Q: The target is a putative pre-16S rRNA nuclease from Candidatus Vogelbacteria.

Target sequence: MRLLGIDYGARRVGLALSDPAGIIAVPHSVLDNDRYLLTKVLKLCDAEEVEQVVLGESLSFAGRPNPIMAKITKFKEGLEGRGLKVWLEPEYLTTSEANRETGEDNFSDARSAALILRSYLEKHHA

Starting minibinder: DRLRRLARLLKRLVEQLRRTGQREIIVSEVSDILLEFMSSQDFSPEEQKEIYRIMRDIGEEIRAIQ

This is the structural model for those sequences.
Amino acid sequence: MRLLGIDYGARRVGLALSDPAGIIAVPHSVLDNDRYLLTKVLKLCDAEEVEQVVLGESLSFAGRPNPIMAKITKFKEGLEGRGLKVWLEPEYLTTSEANRETGEDNFSDARSAALILRSYLEKHHA
Amino acid sequence: DRLRRLARLLKRLVEQLRRTGQREIIVSEVSDILLEFMSSQDFSPEEQKEIYRIMRDIGEEIRAIQ
């Protein structure tokens, strides 16, 4: 059972996939956050047989929700309306800063998505 | 060639898991290697398919170890 990890940004959305056994997370791609985002993500989920999505939850350093959370919540509802199970995984600003230090331009958002997905998998494996 | 080296490295880690039982450490190390490998380089569509095949095979091997 393959899972999809998502780093939801205001301008770009990073994507990561697990292996079919749900053990390993790897970066996949980056999409623009535009009106076609939901459709593109659903198409990927169908093609890769994804039934579960791990969506990063944007929290302030003090643990309070960031303003983008309204958009994240709406996006989550869109995925759930199409039959996917969606889990929220906390992501703090320091993770995003660390990714920028790698020097990766377009792929850094996909790397962040992989870290979000890995964090979820580590917490929910026996 | 670089994909063959990746597969060999990951297979060695799976063998280490079989010997030591250190599942959490080995899975973390496999994940770090794959993350760095895919983040630091560009790949053709054919190479990307091969990386996902390697990932699938490694994940299944790890799952089979209990």

A: Every structure and effect on binding described here is a computed prediction, not a laboratory measurement.

Q: Does L35D+E36L+E60R make the binder better or worse?

A: Worse, by prediction. In binder helix 2, L35 rests against target P27, R111 and L115. D35 trades that packing for a salt bridge to target R118, which binder D32 stops pairing with. E36L removes a bridge to target R111, and R60 finds no lasting partner. The individual costs cannot be separated.

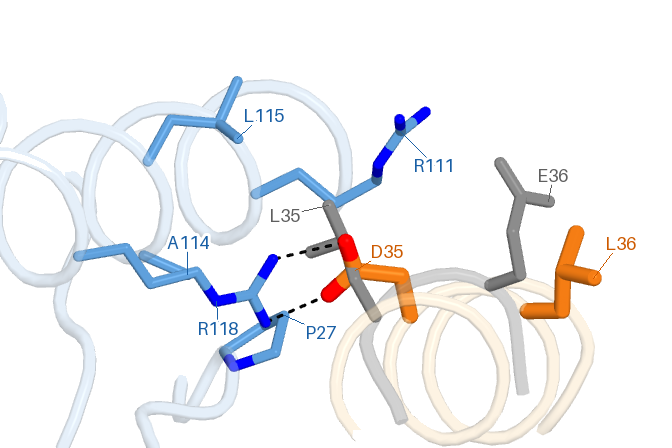
L35D and E36L, with old side chains in gray, new ones in orange, and target residues including P27, R111 and R118 in blue. Each close-up shows one of several predicted models, with close polar atoms joined by dashes; the text goes by what most predictions agree on, which may be fewer bonds.

Q: Would K11L improve the binder?

A: Probably not; it looks unchanged. Neither lysine nor leucine at this helix 1 position keeps contact with the target, so the starting design remains the parent sequence.

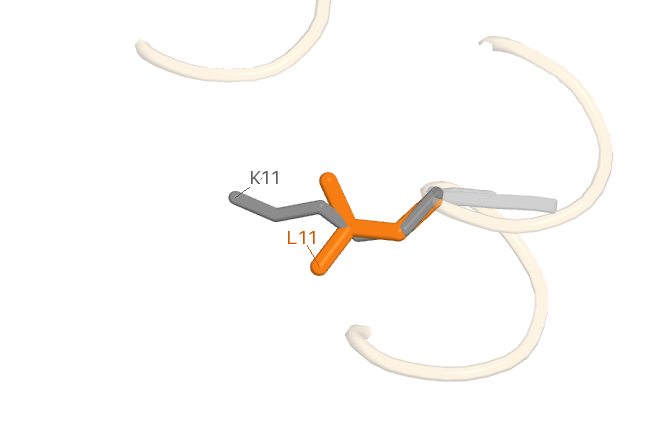
K11L, with no target residue near enough to draw.

Q: Does I58W loosen the hold on the target?

A: Yes, the predicted hold is far weaker. I58, in binder helix 3, leans on target I24, and with tryptophan the binder cannot be placed reliably. The large ring probably does not fit there.

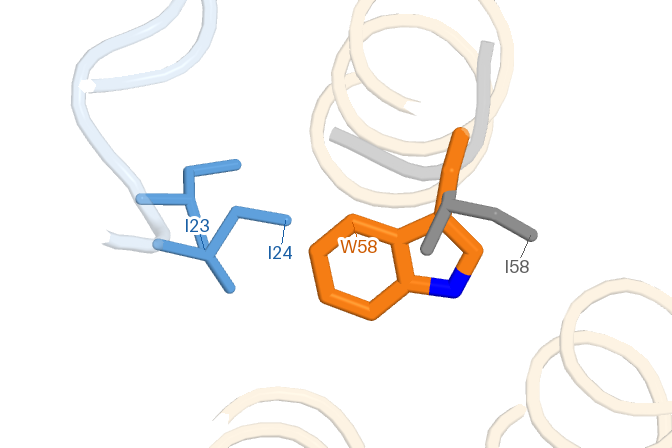
I58W beside target I23 and I24.

Q: Is the candidate D32G+L35N+I58M a better or a worse binder?

A: Far worse, as modelled. Binder G32 loses the salt bridge to target R118, N35 keeps only target P27 from leucine's partners, and M58 merely grazes target I24. Glycine may also destabilize helix 2.

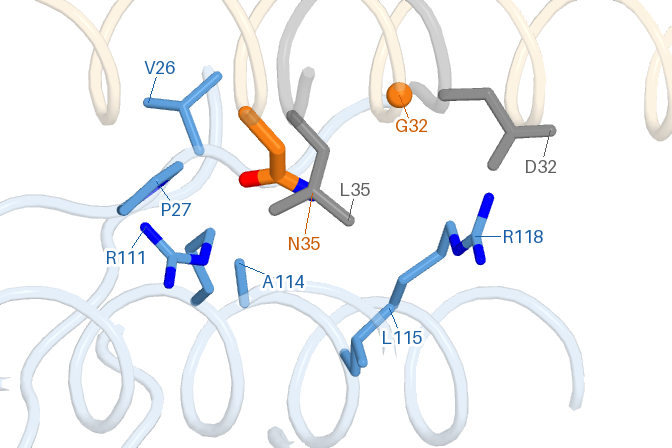
L35N and D32G near target P27, R111, L115 and R118.

Q: Would I58D help?

A: Probably not; it looks far worse, with no dependable binding arrangement. A short, charged side chain replaces the isoleucine against target I24, and burying a carboxylate on that hydrophobic surface is likely costly.

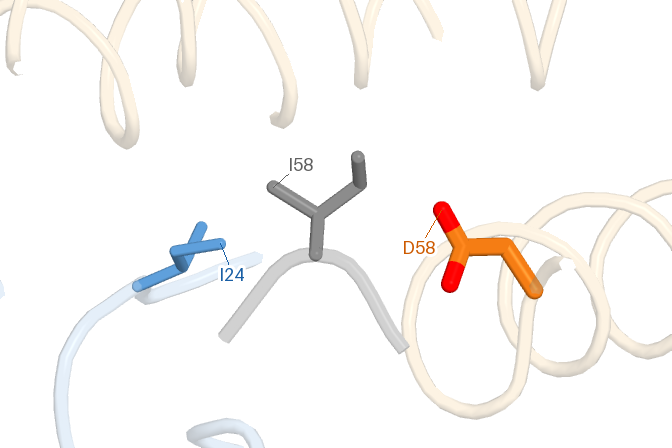
I58D beside target I24, with the variant overlaid on the earlier design's pose.

Q: Does R23A+D32F+M55Y weaken the grip?

A: Yes, the expected grip drops sharply, and the binder's placement becomes uncertain. In the parent sequence, R23 brushes target I23, D32 pairs with target R118, and M55 nestles among target S18, D19, I24 and V26. Losing the charge pair could hurt, as could replacing flexible methionine with a rigid ring.

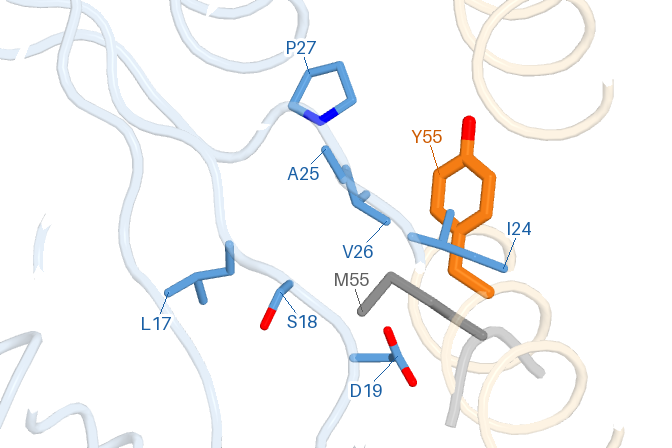
M55Y among target S18, D19, I24 and V26.

Q: Does G59I give a better or a worse binder?

A: A far worse one is predicted, with no clear docking position. G59, in binder helix 3, lightly touches target D19, A21, I23 and I24. Having no side chain probably lets the helix approach this loop, which isoleucine would obstruct.

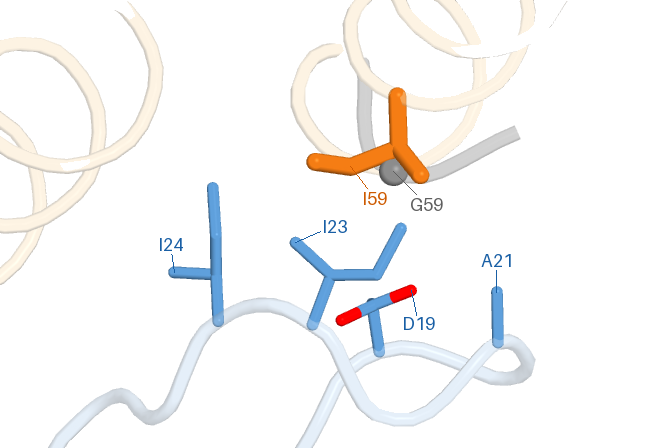
G59I facing target D19, A21, I23 and I24.

Q: Would E24R+S28R+R56A make the binder better?

A: Probably, yes, and this candidate becomes the parent sequence. Binder S28 only grazes target R118, whereas R28 lies along it, despite their like charges, and forms a salt bridge with target E122. Binder position 24, previously unengaged, now brushes target A126, and A56 keeps arginine's contact with target P20. Binder S31 also gains a hydrogen bond to target R118. The new bridge plausibly helps, but no substitution is tested alone.

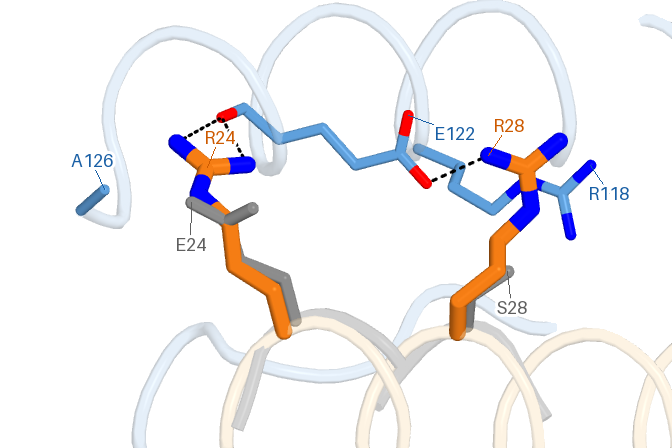
S28R and E24R near target R118, E122 and A126.

Q: Does S39E reduce the hold?

A: No, the computed hold is about the same. Binder S39 hydrogen-bonds to target R111, while E39 forms a salt bridge with it and touches target F107. The extra contact brings no evident gain, so serine stays.

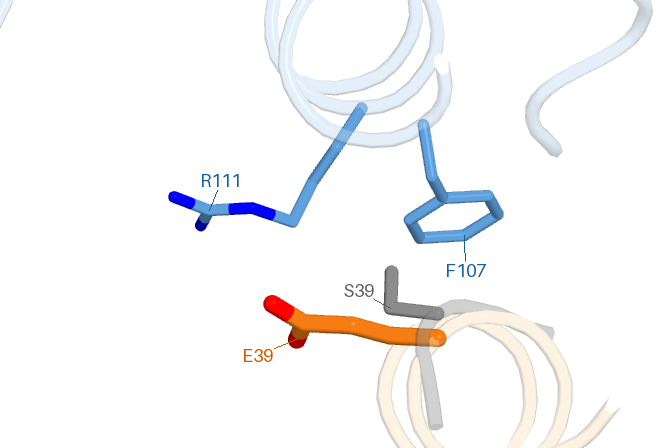
S39E beside target F107 and R111.

Q: Is the binder better or worse with L35A?

A: Better, by prediction, so A35 joins the parent sequence. Binder L35 now meets target P27 and R118, and alanine keeps only P27. Elsewhere, binder R24 and R63 gain contact with target E122 and I23 respectively, while binder S31 and Y52 lose hydrogen bonds. A small nonpolar residue may let the helix settle differently, though the contacts do not clearly explain the gain.

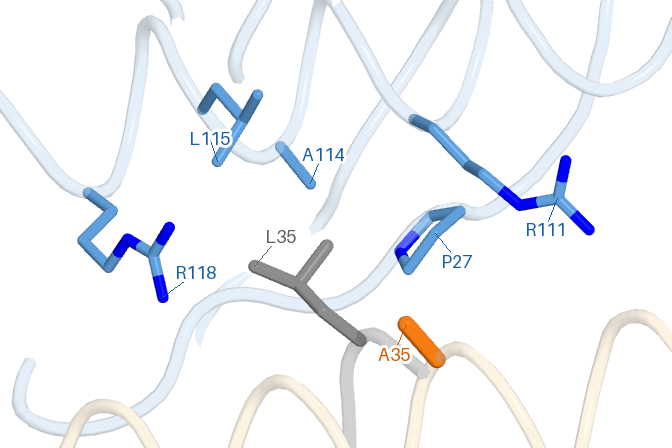
L35A near target P27, R111, L115 and R118.

Q: Would R23L+A35F+A56I be an improvement?

A: Probably not; it looks far worse, and no trustworthy complex emerges. In the parent sequence, R23 skims target I23 and A126, while A35 and A56 rest on target P27 and P20 respectively. Crowding by phenylalanine would fit the preference for alanine over leucine, but the other substitutions may contribute.

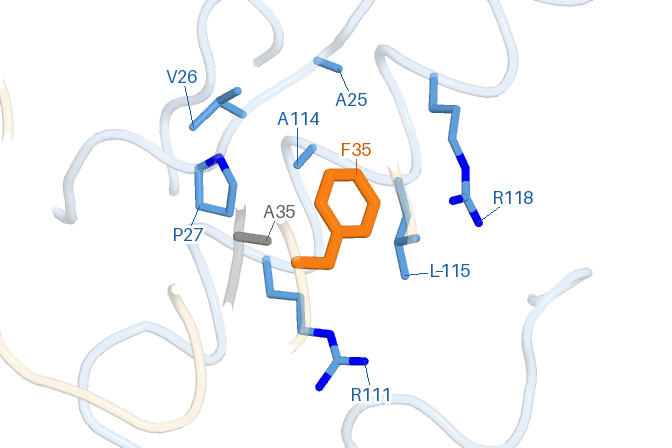
A35F among target V26, P27, A114 and L115.

Q: Does E36D weaken the hold?

A: No, the modelled hold is unaffected. Binder E36 has no lasting contact in the current parent sequence, and D36 forms a salt bridge with target R111. Such a pair may barely repay the water it displaces, and it is not kept.

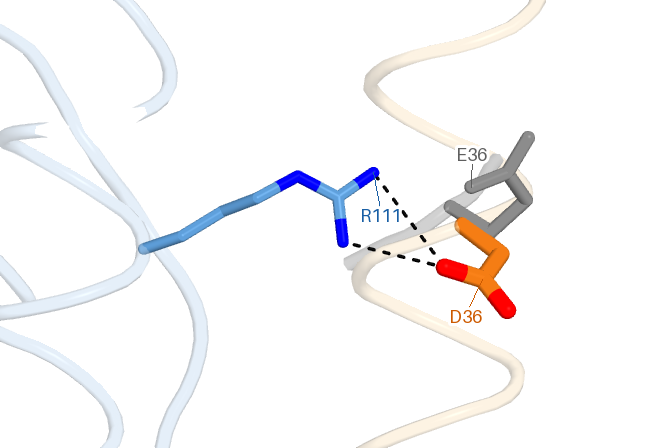
E36D beside target R111.

Q: Does R4E+E36D+S39E leave the binder better or worse?

A: Neither; predicted binding stays comparable, and the parent sequence stands. Binder position 4 is out of contact either way. D36 gains a salt bridge to target R111, and E39 replaces serine's hydrogen bond with another, suggesting that more charge pairing there adds little.

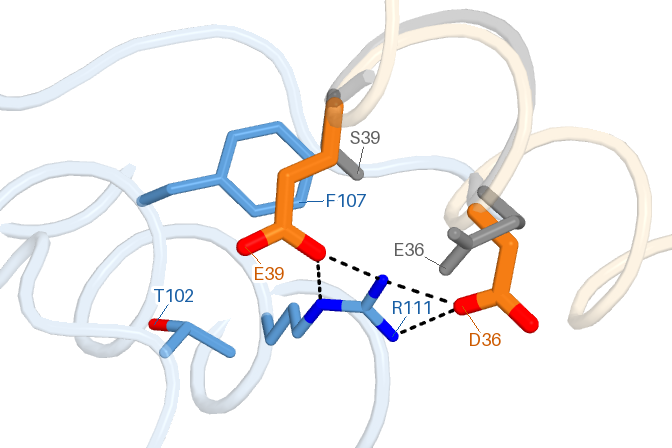
S39E and E36D near target F107 and R111.

Q: Would V30F+M55S+A56H improve binding?

A: Probably not; the prediction is far worse, with no settled binding mode. In the parent sequence, V30 meets target I24, A56 meets target P20, and M55 spans target S18, D19, I24 and V26. Serine could leave a hollow while the new rings crowd their neighbours.

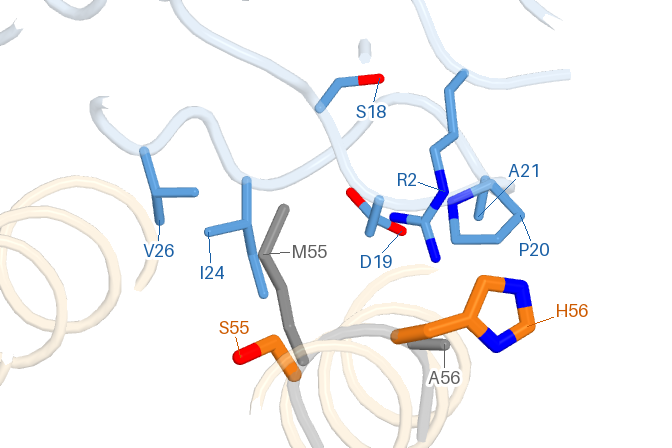
M55S and A56H near target D19, P20, I24 and V26, overlaid on the earlier design's pose.

Q: Does Y52F loosen the grip?

A: No, the expected grip is much the same, so tyrosine stays. Binder Y52 by now only skims target R2, L17, V26, P27 and H28, while F52 sits against L17 and H28. The hydroxyl appears dispensable.

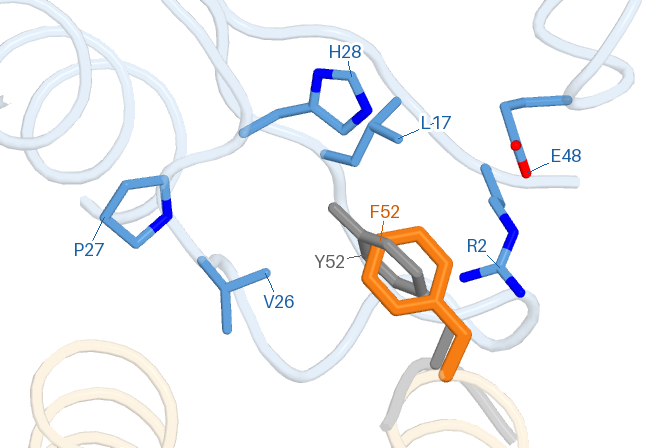
Y52F near target L17, V26, P27 and H28.

Q: Is V30Y+Y52T+G59Y a better or a worse candidate?

A: Far worse, as computed, and its position on the target is unresolved. Tyrosines replace binder V30, against target I24, and G59, close to the loop carrying I24, so crowding is plausible. T52 may also lose the ring's light contacts.

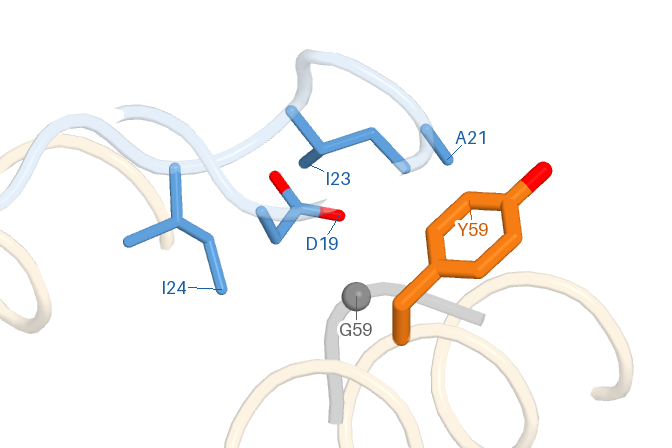
G59Y beside target D19, A21, I23 and I24.

Q: Would R28K+D32E+G59Y make the binder better?

A: Probably not; it looks far worse and has no reliable fit. Binder R28 and D32 pair with target E122 and R118 respectively, and their replacements preserve charge. Given the G59I result, bulk at binder position 59 is the likeliest cause, although this candidate does not isolate it.

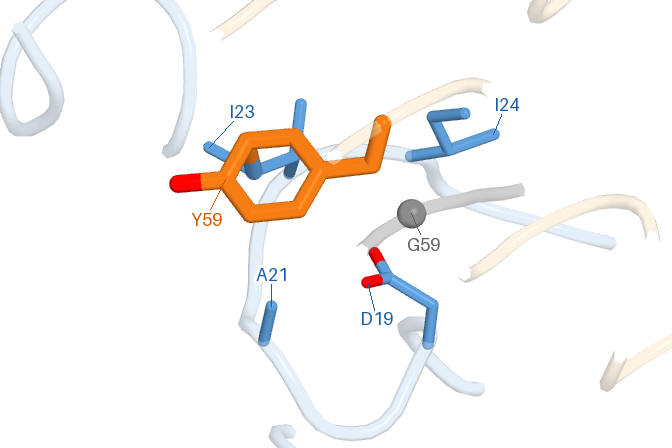
G59Y facing target D19, A21, I23 and I24.

Q: Does S39V+M55N+I58K reduce the hold?

A: Yes, the predicted hold is reduced. Binder V39 touches target F107 and R111 but lacks serine's hydrogen bond. N55 gains a hydrogen bond to the backbone of target D19 yet loses target S18 and I24, and K58 only brushes I24. Poorer hydrophobic cover of that residue may explain the decline.

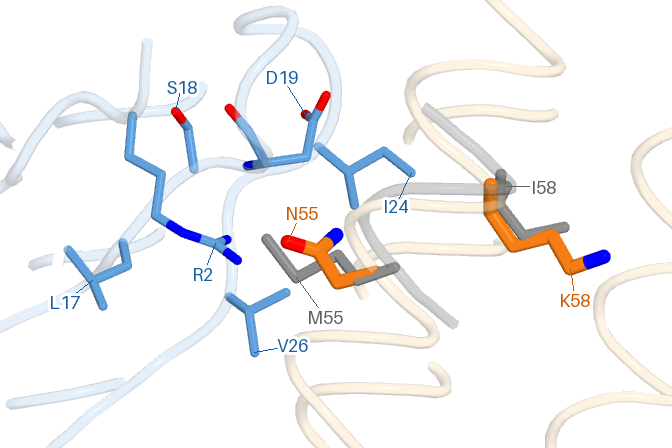
M55N and I58K near target S18, D19, I24 and V26.

Q: Which design is best overall?

A: The one carrying E24R+S28R+L35A+R56A, which has a confidently modelled interface and is predicted to bind far better than the start.

Final sequence: DRLRRLARLLKRLVEQLRRTGQRRIIVREVSDILAEFMSSQDFSPEEQKEIYRIMADIGEEIRAIQ

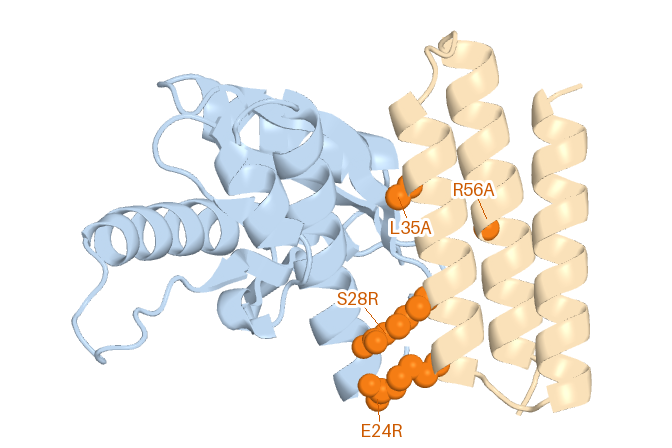
The final complex, with the target in pale blue, the binder in pale orange, and side chains that differ from the start as orange spheres.

Q: What does this target want from a binder?

A: The predictions favor closely fitted hydrophobic side chains around target I23, I24 and V26. Binder V27 and I62 cover I23; binder V30, M55 and I58 surround I24; and binder L34, M38 and M55 meet V26. They also favor small residues at close approaches: binder G59 beside the target's I24 loop, and binder A35 against target P27.

Along the target helix, the favored design pairs binder R24 and R28 with target E122, and binder D32 with target R118, though those arginines arrive together with A56 and cannot be credited separately. Extra salt bridges to target R111 bring no predicted benefit.

The predictions argue most clearly against bulk at binder position 59 and a large ring or negative charge at 58. Candidates with polar or bulky residues at binder position 35, aromatics at 30, or replacements for M55 also fare poorly, though only combinations support those warnings.